Engineer: A lone cysteine, near the end of a helix, sits amid the site on our target, the HTH CENPB-type domain of human Tigger transposable element-derived protein 7.

The target is: KRKRTTGAKYGDVDDAVYMWYQQKRSAGVPVRGVELQAAAERFARCFGRTDFKASTGWLFRFRNRHAIGNRK

The starting antibody Fv is: VH: EVQLVQSGAEVKKPGASVKVSCKASGYSFTDVPTHWVRQAPGQGLEWIGGILPEINETKYRQKFQGRVTMTADTSTSTVYMELSSLRSEDTAVYYCARDDVDDDDYYYTHSLGVWGQGTLVTVSS VL: DVQVTQSPSSLSASVGDRVTITCRSSQSILDSNNIYYVSWYLHKPGKAPQLLIYEASSRASGVPDRFSGSGSGTDFTLTISSLQPEDFATYYCMQFYDRLYTFGQGTKVEIK

In silico complex, binder last:
């Protein structure tokens, strides 16, 4: 089921993290959960989304939104 | 030394496009946004938009949405702004400017401390 | 979108005068960290703008202490305590809010 990303409060942060993640994957660089959270907070600061927090709950939902599995 | 150096003046006819370059040096280009600001003769400063080169993430003022495209080439540390469907009122000096950030903590002040020298774009029939 | 209005549009002053320029936003722009992203710029013909003040009241590196900024809520002020010959220029405020950077229309400071 497709979610409408334009309706999410932090859709621009979400999109930025996913684009960044895809670049890392295409370069063969593994990306850990803490690295996703750090990237999200960095993009949030850059975009002025100062109330954004990259919680473990956010990370879980982010991976689900983009069909990203954990590393085995 | 932190610098932004822009391409030279352009003369265009209405309906054409213009692409202005902005080459950055002296700082970590990819994770610092670059902005474009213009000033038409007798007018004030007008923000057009900005780009985060790391991921080519852009944000534009609504008035320019659909006519402006910003891109970055990380291998040459250069940002480009292309403005299409030019009109006489697009005659202006176009500046690129660096969004300010404290290096170690990615603390963004959302102010423009470093500017390019400006590029005059003249649109005349 | 936040709309930004400067006043006055122009003024005439003499060297040594105290000059006050105001910038008003159409809504409060305070972020969750109690920071106002308001900056002030000096602009002379043929030159790039120069940052004077950021975060409403912080002076940029190398800017003389005769320049000061203040304000809160929707109203912000740039003050030049004693105008110098090099200060005759056009001044702009700029506000950052919700991803957008918005300049005031400018204030031209002219020699009397």
């Amino acid at each position: 089921k497709r979610k409408r990303t334009t309706g999410a409060k932090y859709g621009d942060v979400d999109d930025a993290v996913y684009m960044w993640y895809q670049q890392k994957r295409s370069a063969g660089v593994p990306v850990r959960g803490v690295e996703l959270q750090a990237a999200a907070e960095r993009f949030a600061r850059c975009f002025g989304r100062t109330d954004f927090k990259a919680s473990t709950g956010w990370l879980f939902r982010f991976r689900n939104r983009h069909a990203i599995g954990n590393r085995k | 030394e932190v610098q932004l150096v822009q391409s030279g003046a352009e003369v265009k006819k209405p309906g054409a496009s213009v692409k202005v370059s902005c080459k950055a040096s002296g700082y970590s280009f990819t994770d610092v946004p670059t902005h474009w600001v213009r000033q038409a003769p007798g007018q004030g400063l007008e923000w057009i938009g900005g780009i985060l080169p790391e991921i080519n993430e852009t944000k534009y003022r609504q008035k320019f949405q659909g006519r402006v495209t910003m891109t970055a080439d990380t291998s040459t540390s250069t940002v480009y702004m292309e403005l299409s469907s030019l009109r006489s009122e697009d005659t202006a000096v176009y500046y690129c400017a660096r969004d300010d950030v404290d290096d170690d903590d990615y603390y963004y002040t959302h102010s423009l401390g470093v500017w390019g020298q400006g590029t005059l774009v003249t649109v005349s029939s | 979108d936040v709309q930004v209005t400067q006043s006055p549009s122009s003024l005439s002053a003499s060297v040594g005068d105290r000059v006050t320029i105001t910038c008003r936003s159409s809504q409060s722009i305070l972020d969750s960290n109690n920071i106002y992203y308001v900056s002030w710029y000096l602009h002379k013909p043929g030159k790039a703008p120069q940052l004077l003040i950021y975060e409403a009241s912080s002076r940029a590196s190398g800017v003389p202490d005769r320049f000061s900024g203040s304000g809160s809520g929707t109203d912000f002020t740039l003050t030049i305590s004693s105008l110098q010959p090099e200060d005759f220029a056009t001044y702009y405020c700029m506000q950052f809010y919700d991803r957008l950077y918005t300049f005031g229309q400018g204030t031209k400071v002219e020699i009397k």

How do they meet?

Analyst: The heavy chain covers the helical surface around that cysteine, Cys46, while the light chain meets the following loop, Gly48 to Asp51. All structures and outcomes here are computed, not measured. Numbering is sequential along each chain, and residues without a heavy-chain or light-chain label are the target's.

Engineer: What comes of heavy-chain E54Q and Y106W with light-chain S32D?

Analyst: The calculation disfavors it against the start. Neutral glutamine loses the glutamate's salt bridge to Arg42, tryptophan drops the backbone hydrogen bond to Arg45, and aspartate gives up the serine's contacts with Thr50 and Asp51. Any of these losses could matter.

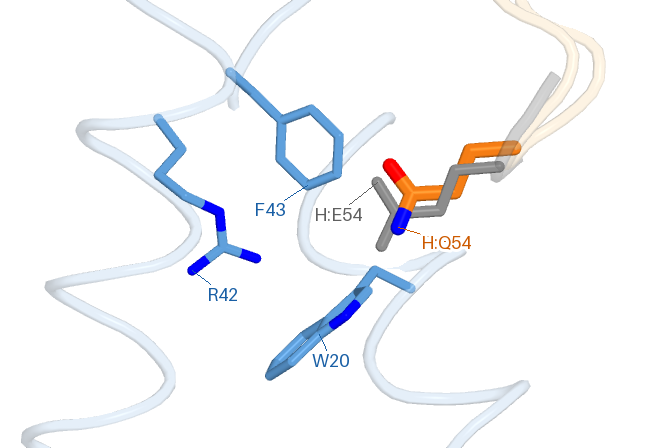
Heavy-chain E54Q, old side chain gray and new orange, with target Trp20, Arg42 and Phe43 in blue. The close-ups each come from a single predicted structure, whose polar contacts are dashed; the text goes by what most predictions agree on, which may be fewer bonds.

Engineer: And heavy-chain P33W with light-chain F96W?

Analyst: Far less likely to bind, by the model. The proline rested on Cys46 and the phenylalanine on Gly48, and now no reliable complex emerges. Tryptophan may be too bulky at either spot.

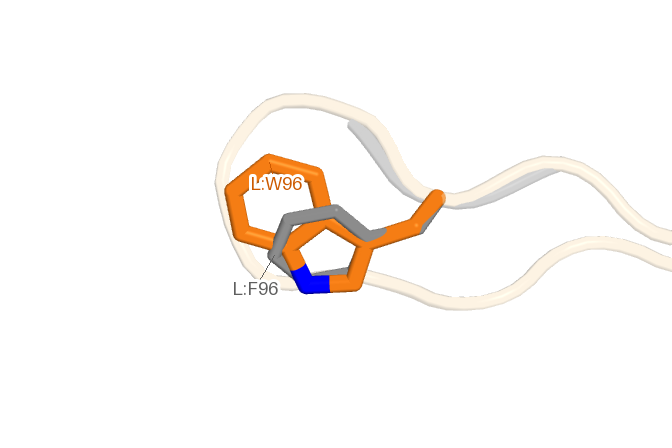
Light-chain F96W, with the old binder overlaid on the new pose.

Engineer: What about heavy-chain D31E and Y106Q with light-chain S32Y?

Analyst: This candidate is disfavored. Glutamate, like aspartate, only grazes Arg42. Glutamine and tyrosine preserve packing, but the respective hydrogen bonds to Arg45 and Thr50 disappear, suggesting that packing alone is a poor substitute.

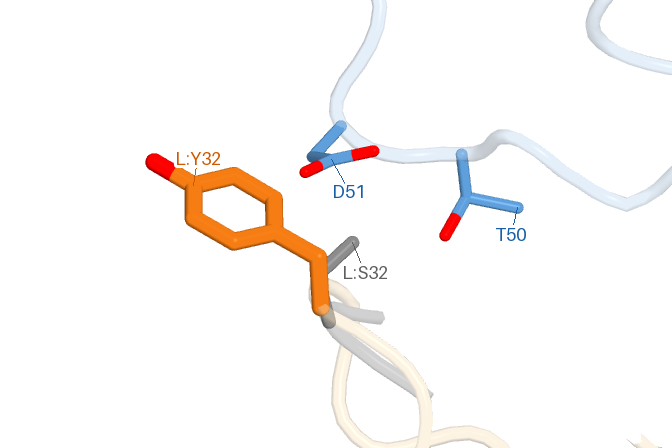
Light-chain S32Y beside target Thr50 and Asp51.

Engineer: Heavy-chain Y106D with light-chain D98S?

Analyst: The calculation strongly disfavors the pair. It removes an aromatic ring from Arg42 and a salt bridge from Arg49. With no dependable placement of the antibody, new contacts are unknown.

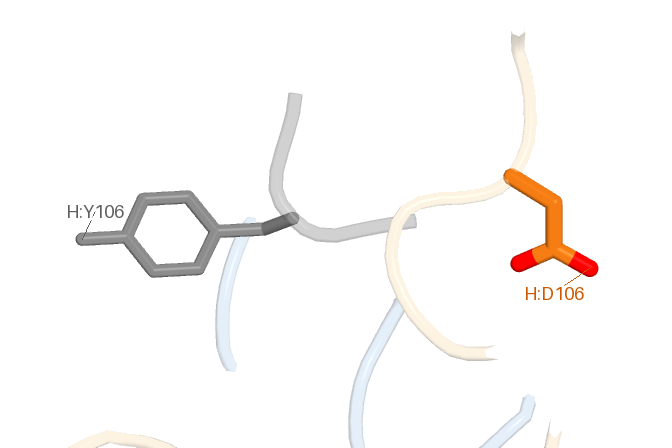
Heavy-chain Y106D, with the old binder superposed on the new pose.

Engineer: How do heavy-chain D31Q and D105E fare with light-chain F96I?

Analyst: Binding is much less likely, by the model, which cannot settle on a complex. The aspartates only brushed Arg42 and Arg45, so losing the flat ring against Gly48 is a plausible cause, though it is not isolated.

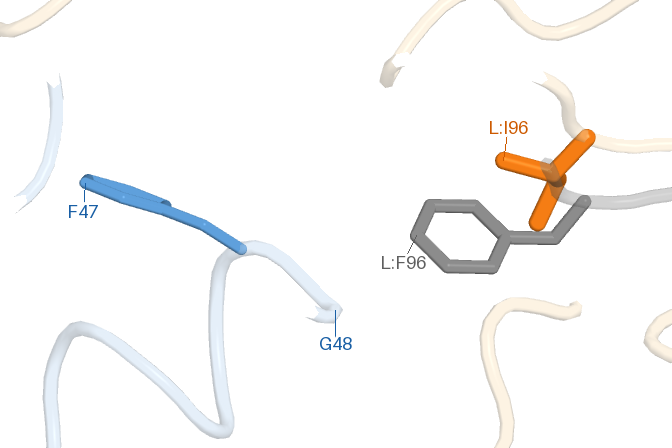
Light-chain F96I near target Phe47 and Gly48.

Engineer: Heavy-chain E54V with light-chain D98E and R99M?

Analyst: Heavily disfavored, with no trustworthy pose. The original residues formed salt bridges to Arg42, Arg49 and Asp12, respectively. Valine and methionine cannot supply such charges, and glutamate keeps its charge on a longer arm.

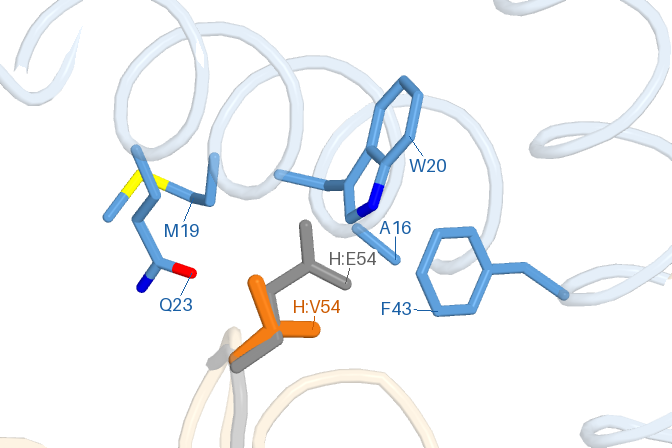
Heavy-chain E54V in overlay, with target Ala16, Met19, Trp20, Gln23 and Phe43.

Engineer: Suppose heavy-chain Y106D comes with light-chain N34G and S58N.

Analyst: That is less likely to bind, by the model. The antibody docks differently: where tyrosine met Arg42 and Arg45, aspartate pairs with Arg61 and contacts Lys9, Lys53, Ser55 and Trp58. Neither light-chain position engages the target before or after. The new contacts apparently do not make up for the original arrangement.

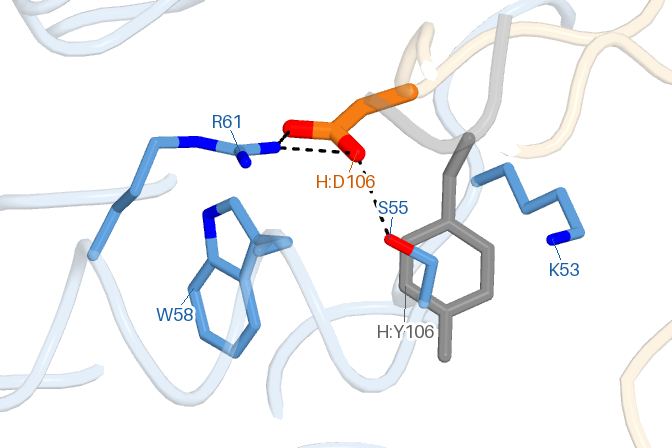
Heavy-chain Y106D in overlay, with target Lys53, Ser55, Trp58 and Arg61.

Engineer: Heavy-chain P33V with light-chain D31Y and F96Y?

Analyst: The calculation disfavors them. Light-chain Tyr31 gains packing against Gly48 and Thr50, and light-chain Tyr96 adds a hydrogen bond to the Phe47 backbone. But valine scarcely reaches Cys46, where proline rested, and other heavy-chain contacts with Arg45, Cys46 and Phe47 lapse. Those losses may outweigh the gains.

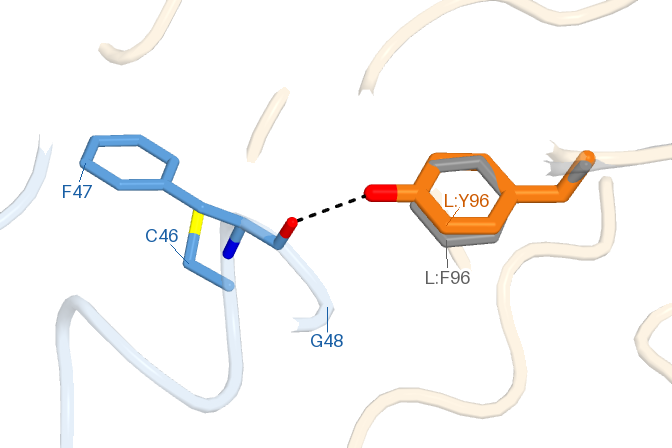
Light-chain F96Y with target Cys46, Phe47 and Gly48.

Engineer: What of heavy-chain P33W and E54S with light-chain D31L?

Analyst: The model finds binding far less likely and offers no convincing complex. The light-chain aspartate hardly met Thr50, so crowding at Cys46 or losing the Arg42 salt bridge seems the likelier explanation.

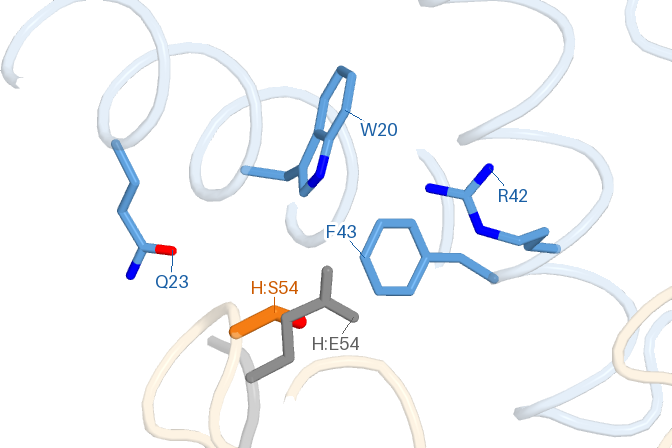
Heavy-chain E54S with target Trp20, Gln23, Arg42 and Phe43.

Engineer: Heavy-chain N56S with light-chain I35K?

Analyst: The calculation favors this candidate, which becomes the running best. Neither position holds a lasting contact before or after. Elsewhere, heavy-chain Asp105 gains a backbone hydrogen bond to Arg45 and light-chain Asn33 settles against Thr50, so the effect may be indirect, through loop shape.

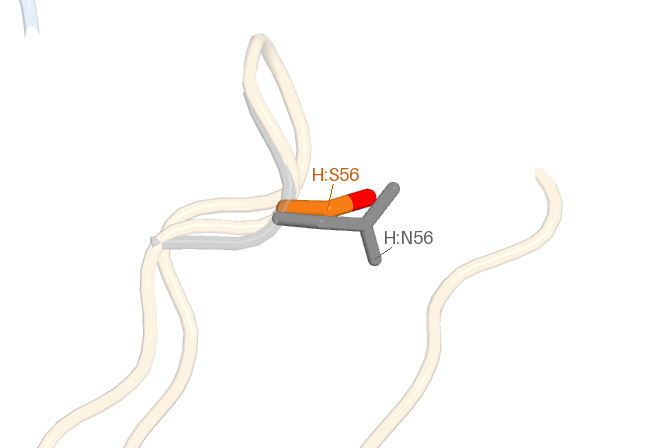
Heavy-chain N56S, with no target residue near enough to draw.

Engineer: On that background, heavy-chain D31E and E57N with light-chain D31N?

Analyst: More likely to bind, by the model, and all three carry forward. Heavy-chain Glu31 still skims Arg42, heavy-chain Asn57 stays against Phe47, and light-chain Asn31 loses the aspartate's hydrogen bond to Thr50. Meanwhile heavy-chain His110 engages Arg45 and Cys46, and light-chain Ser32 adds a backbone hydrogen bond to Thr50. A neutral amide may suit hydrophobic Phe47 better than an acid, but the credit cannot be divided.

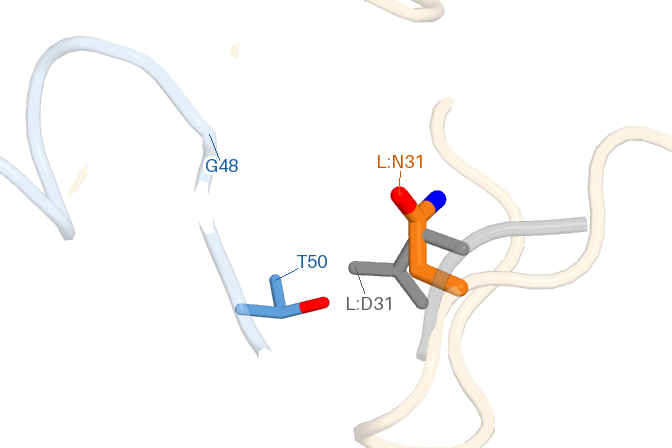
Light-chain D31N beside target Gly48 and Thr50.

Engineer: Heavy-chain E54P and N57F with light-chain N33H?

Analyst: Strongly disfavored, and the docking becomes uncertain. The replaced asparagines lay against Phe47 and Thr50. Proline cannot pair with Arg42 and may distort the backbone that bonded to Gln23.

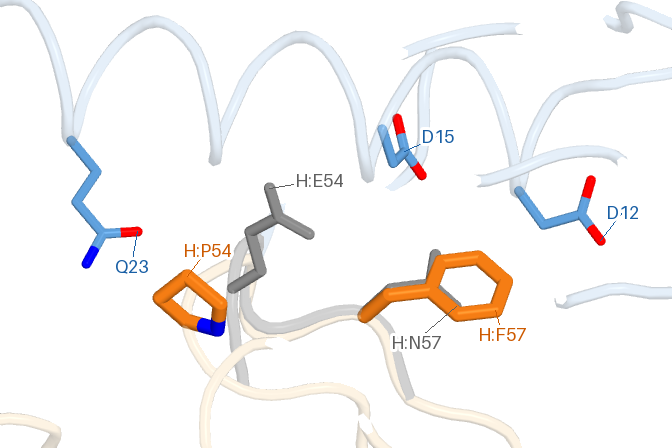
Heavy-chain E54P and N57F in overlay, with target Asp12, Asp15 and Gln23.

Engineer: How about heavy-chain T30E and I55V with light-chain N31Y?

Analyst: The calculation slightly favors them, making this the running best. Valine covers the same hydrophobic patch as isoleucine: Ala16, Met19, Trp20 and Phe43. Tyrosine leans on Thr50, which asparagine only brushed, and heavy-chain position 30 still has no stable contact. Heavy-chain Leu52 gains Phe47, but heavy-chain Asp105 and His110 lose their recent contacts, a trade that may explain the small margin.

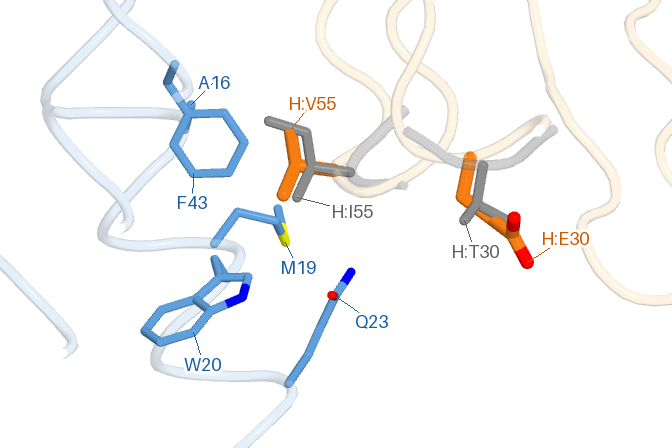
Heavy-chain I55V and T30E with target Ala16, Met19, Trp20, Gln23 and Phe43.

Engineer: Heavy-chain E31Y with light-chain D98Y and R99I?

Analyst: Much less likely to bind, by the model. Heavy-chain position 31 remains marginal at Arg42. The light-chain tyrosine reaches Lys3 and isoleucine retains Phe47, but the salt bridges to Arg49 and Asp12 vanish, probably the main cost.

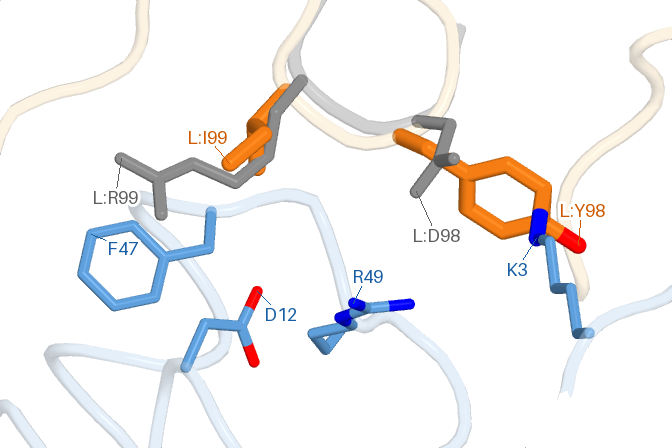
Light-chain R99I and D98Y with target Lys3, Asp12, Phe47 and Arg49.

Engineer: And heavy-chain V55I and N57D with light-chain D98S?

Analyst: The calculation disfavors that set. Isoleucine covers valine's patch, but aspartate hardly reaches Phe47 and serine loses the Arg49 salt bridge. Heavy-chain Glu54 also shifts from Gln23 and Phe43 toward Trp20. Both charge changes are plausible causes.

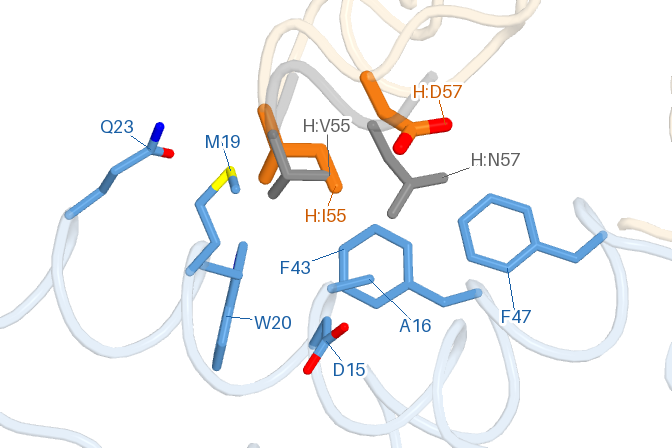
Heavy-chain V55I and N57D with target residues including Met19, Trp20, Phe43 and Phe47.

Engineer: Heavy-chain D105Q with light-chain Y31N and N33Y?

Analyst: About equally likely to bind, by the model, so the running best stays. Glutamine grazes Arg45 as aspartate did, and both light-chain positions still lie against Thr50, which seems to accept either arrangement.

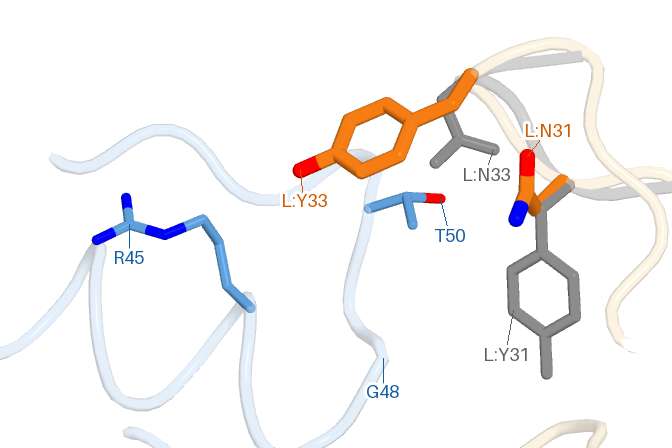
Light-chain Y31N and N33Y with target Arg45, Gly48 and Thr50.

Engineer: Heavy-chain D105W with light-chain Y31L?

Analyst: The calculation has no clear preference, and neither mutation is kept. Tryptophan loses a marginal contact with Arg45, while leucine takes over tyrosine's packing against Thr50, suggesting that a ring is optional there.

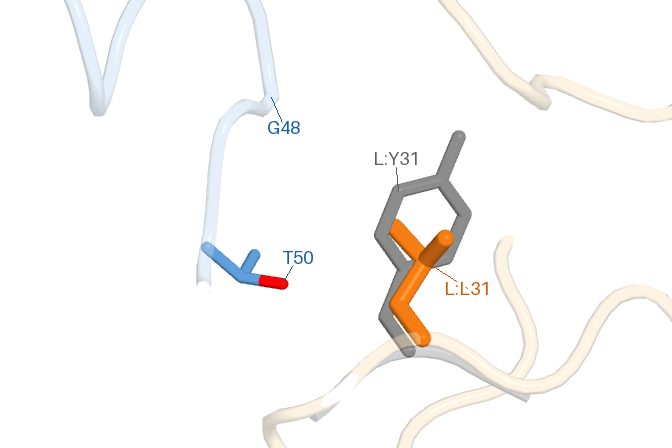
Light-chain Y31L beside target Gly48 and Thr50.

Engineer: Which candidate ranks highest overall?

Analyst: The one carrying heavy-chain T30E, D31E, I55V, N56S and E57N with light-chain D31Y and I35K. By the model, it is far more likely to bind than the start, and its interface is confidently predicted.

Its sequence is: VH: EVQLVQSGAEVKKPGASVKVSCKASGYSFEEVPTHWVRQAPGQGLEWIGGILPEVSNTKYRQKFQGRVTMTADTSTSTVYMELSSLRSEDTAVYYCARDDVDDDDYYYTHSLGVWGQGTLVTVSS VL: DVQVTQSPSSLSASVGDRVTITCRSSQSILYSNNKYYVSWYLHKPGKAPQLLIYEASSRASGVPDRFSGSGSGTDFTLTISSLQPEDFATYYCMQFYDRLYTFGQGTKVEIK

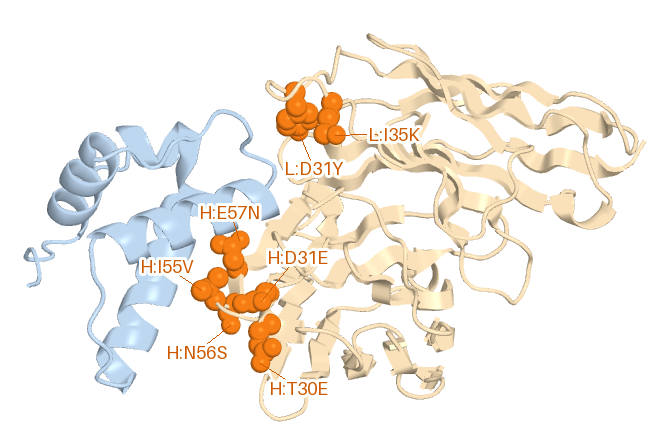
The final complex, target pale blue and binder pale orange, with side chains differing from the start as orange spheres.

Engineer: So what does this target want from a binder?

Analyst: The mutations came in groups, so individual preferences are inferences. The predictions favor matched charges: heavy-chain Glu54 for Arg42, light-chain Asp98 for Arg49 and light-chain Arg99 for Asp12. On the helices they favor nonpolar packing by heavy-chain Pro33, Leu52 and Val55, neutral heavy-chain Asn57 beside Phe47, and heavy-chain Tyr106 and Tyr108 against the arginines. Along the loop they favor light-chain Phe96 over Gly48 and a small hydrogen-bonding residue, light-chain Ser32, at Thr50.

Heavy-chain position 105 and light-chain position 31 appear to tolerate variety. The predictions argue against removing the salt bridges, putting tryptophan at heavy-chain position 33, or replacing heavy-chain Tyr106 or light-chain Ser32 and Phe96.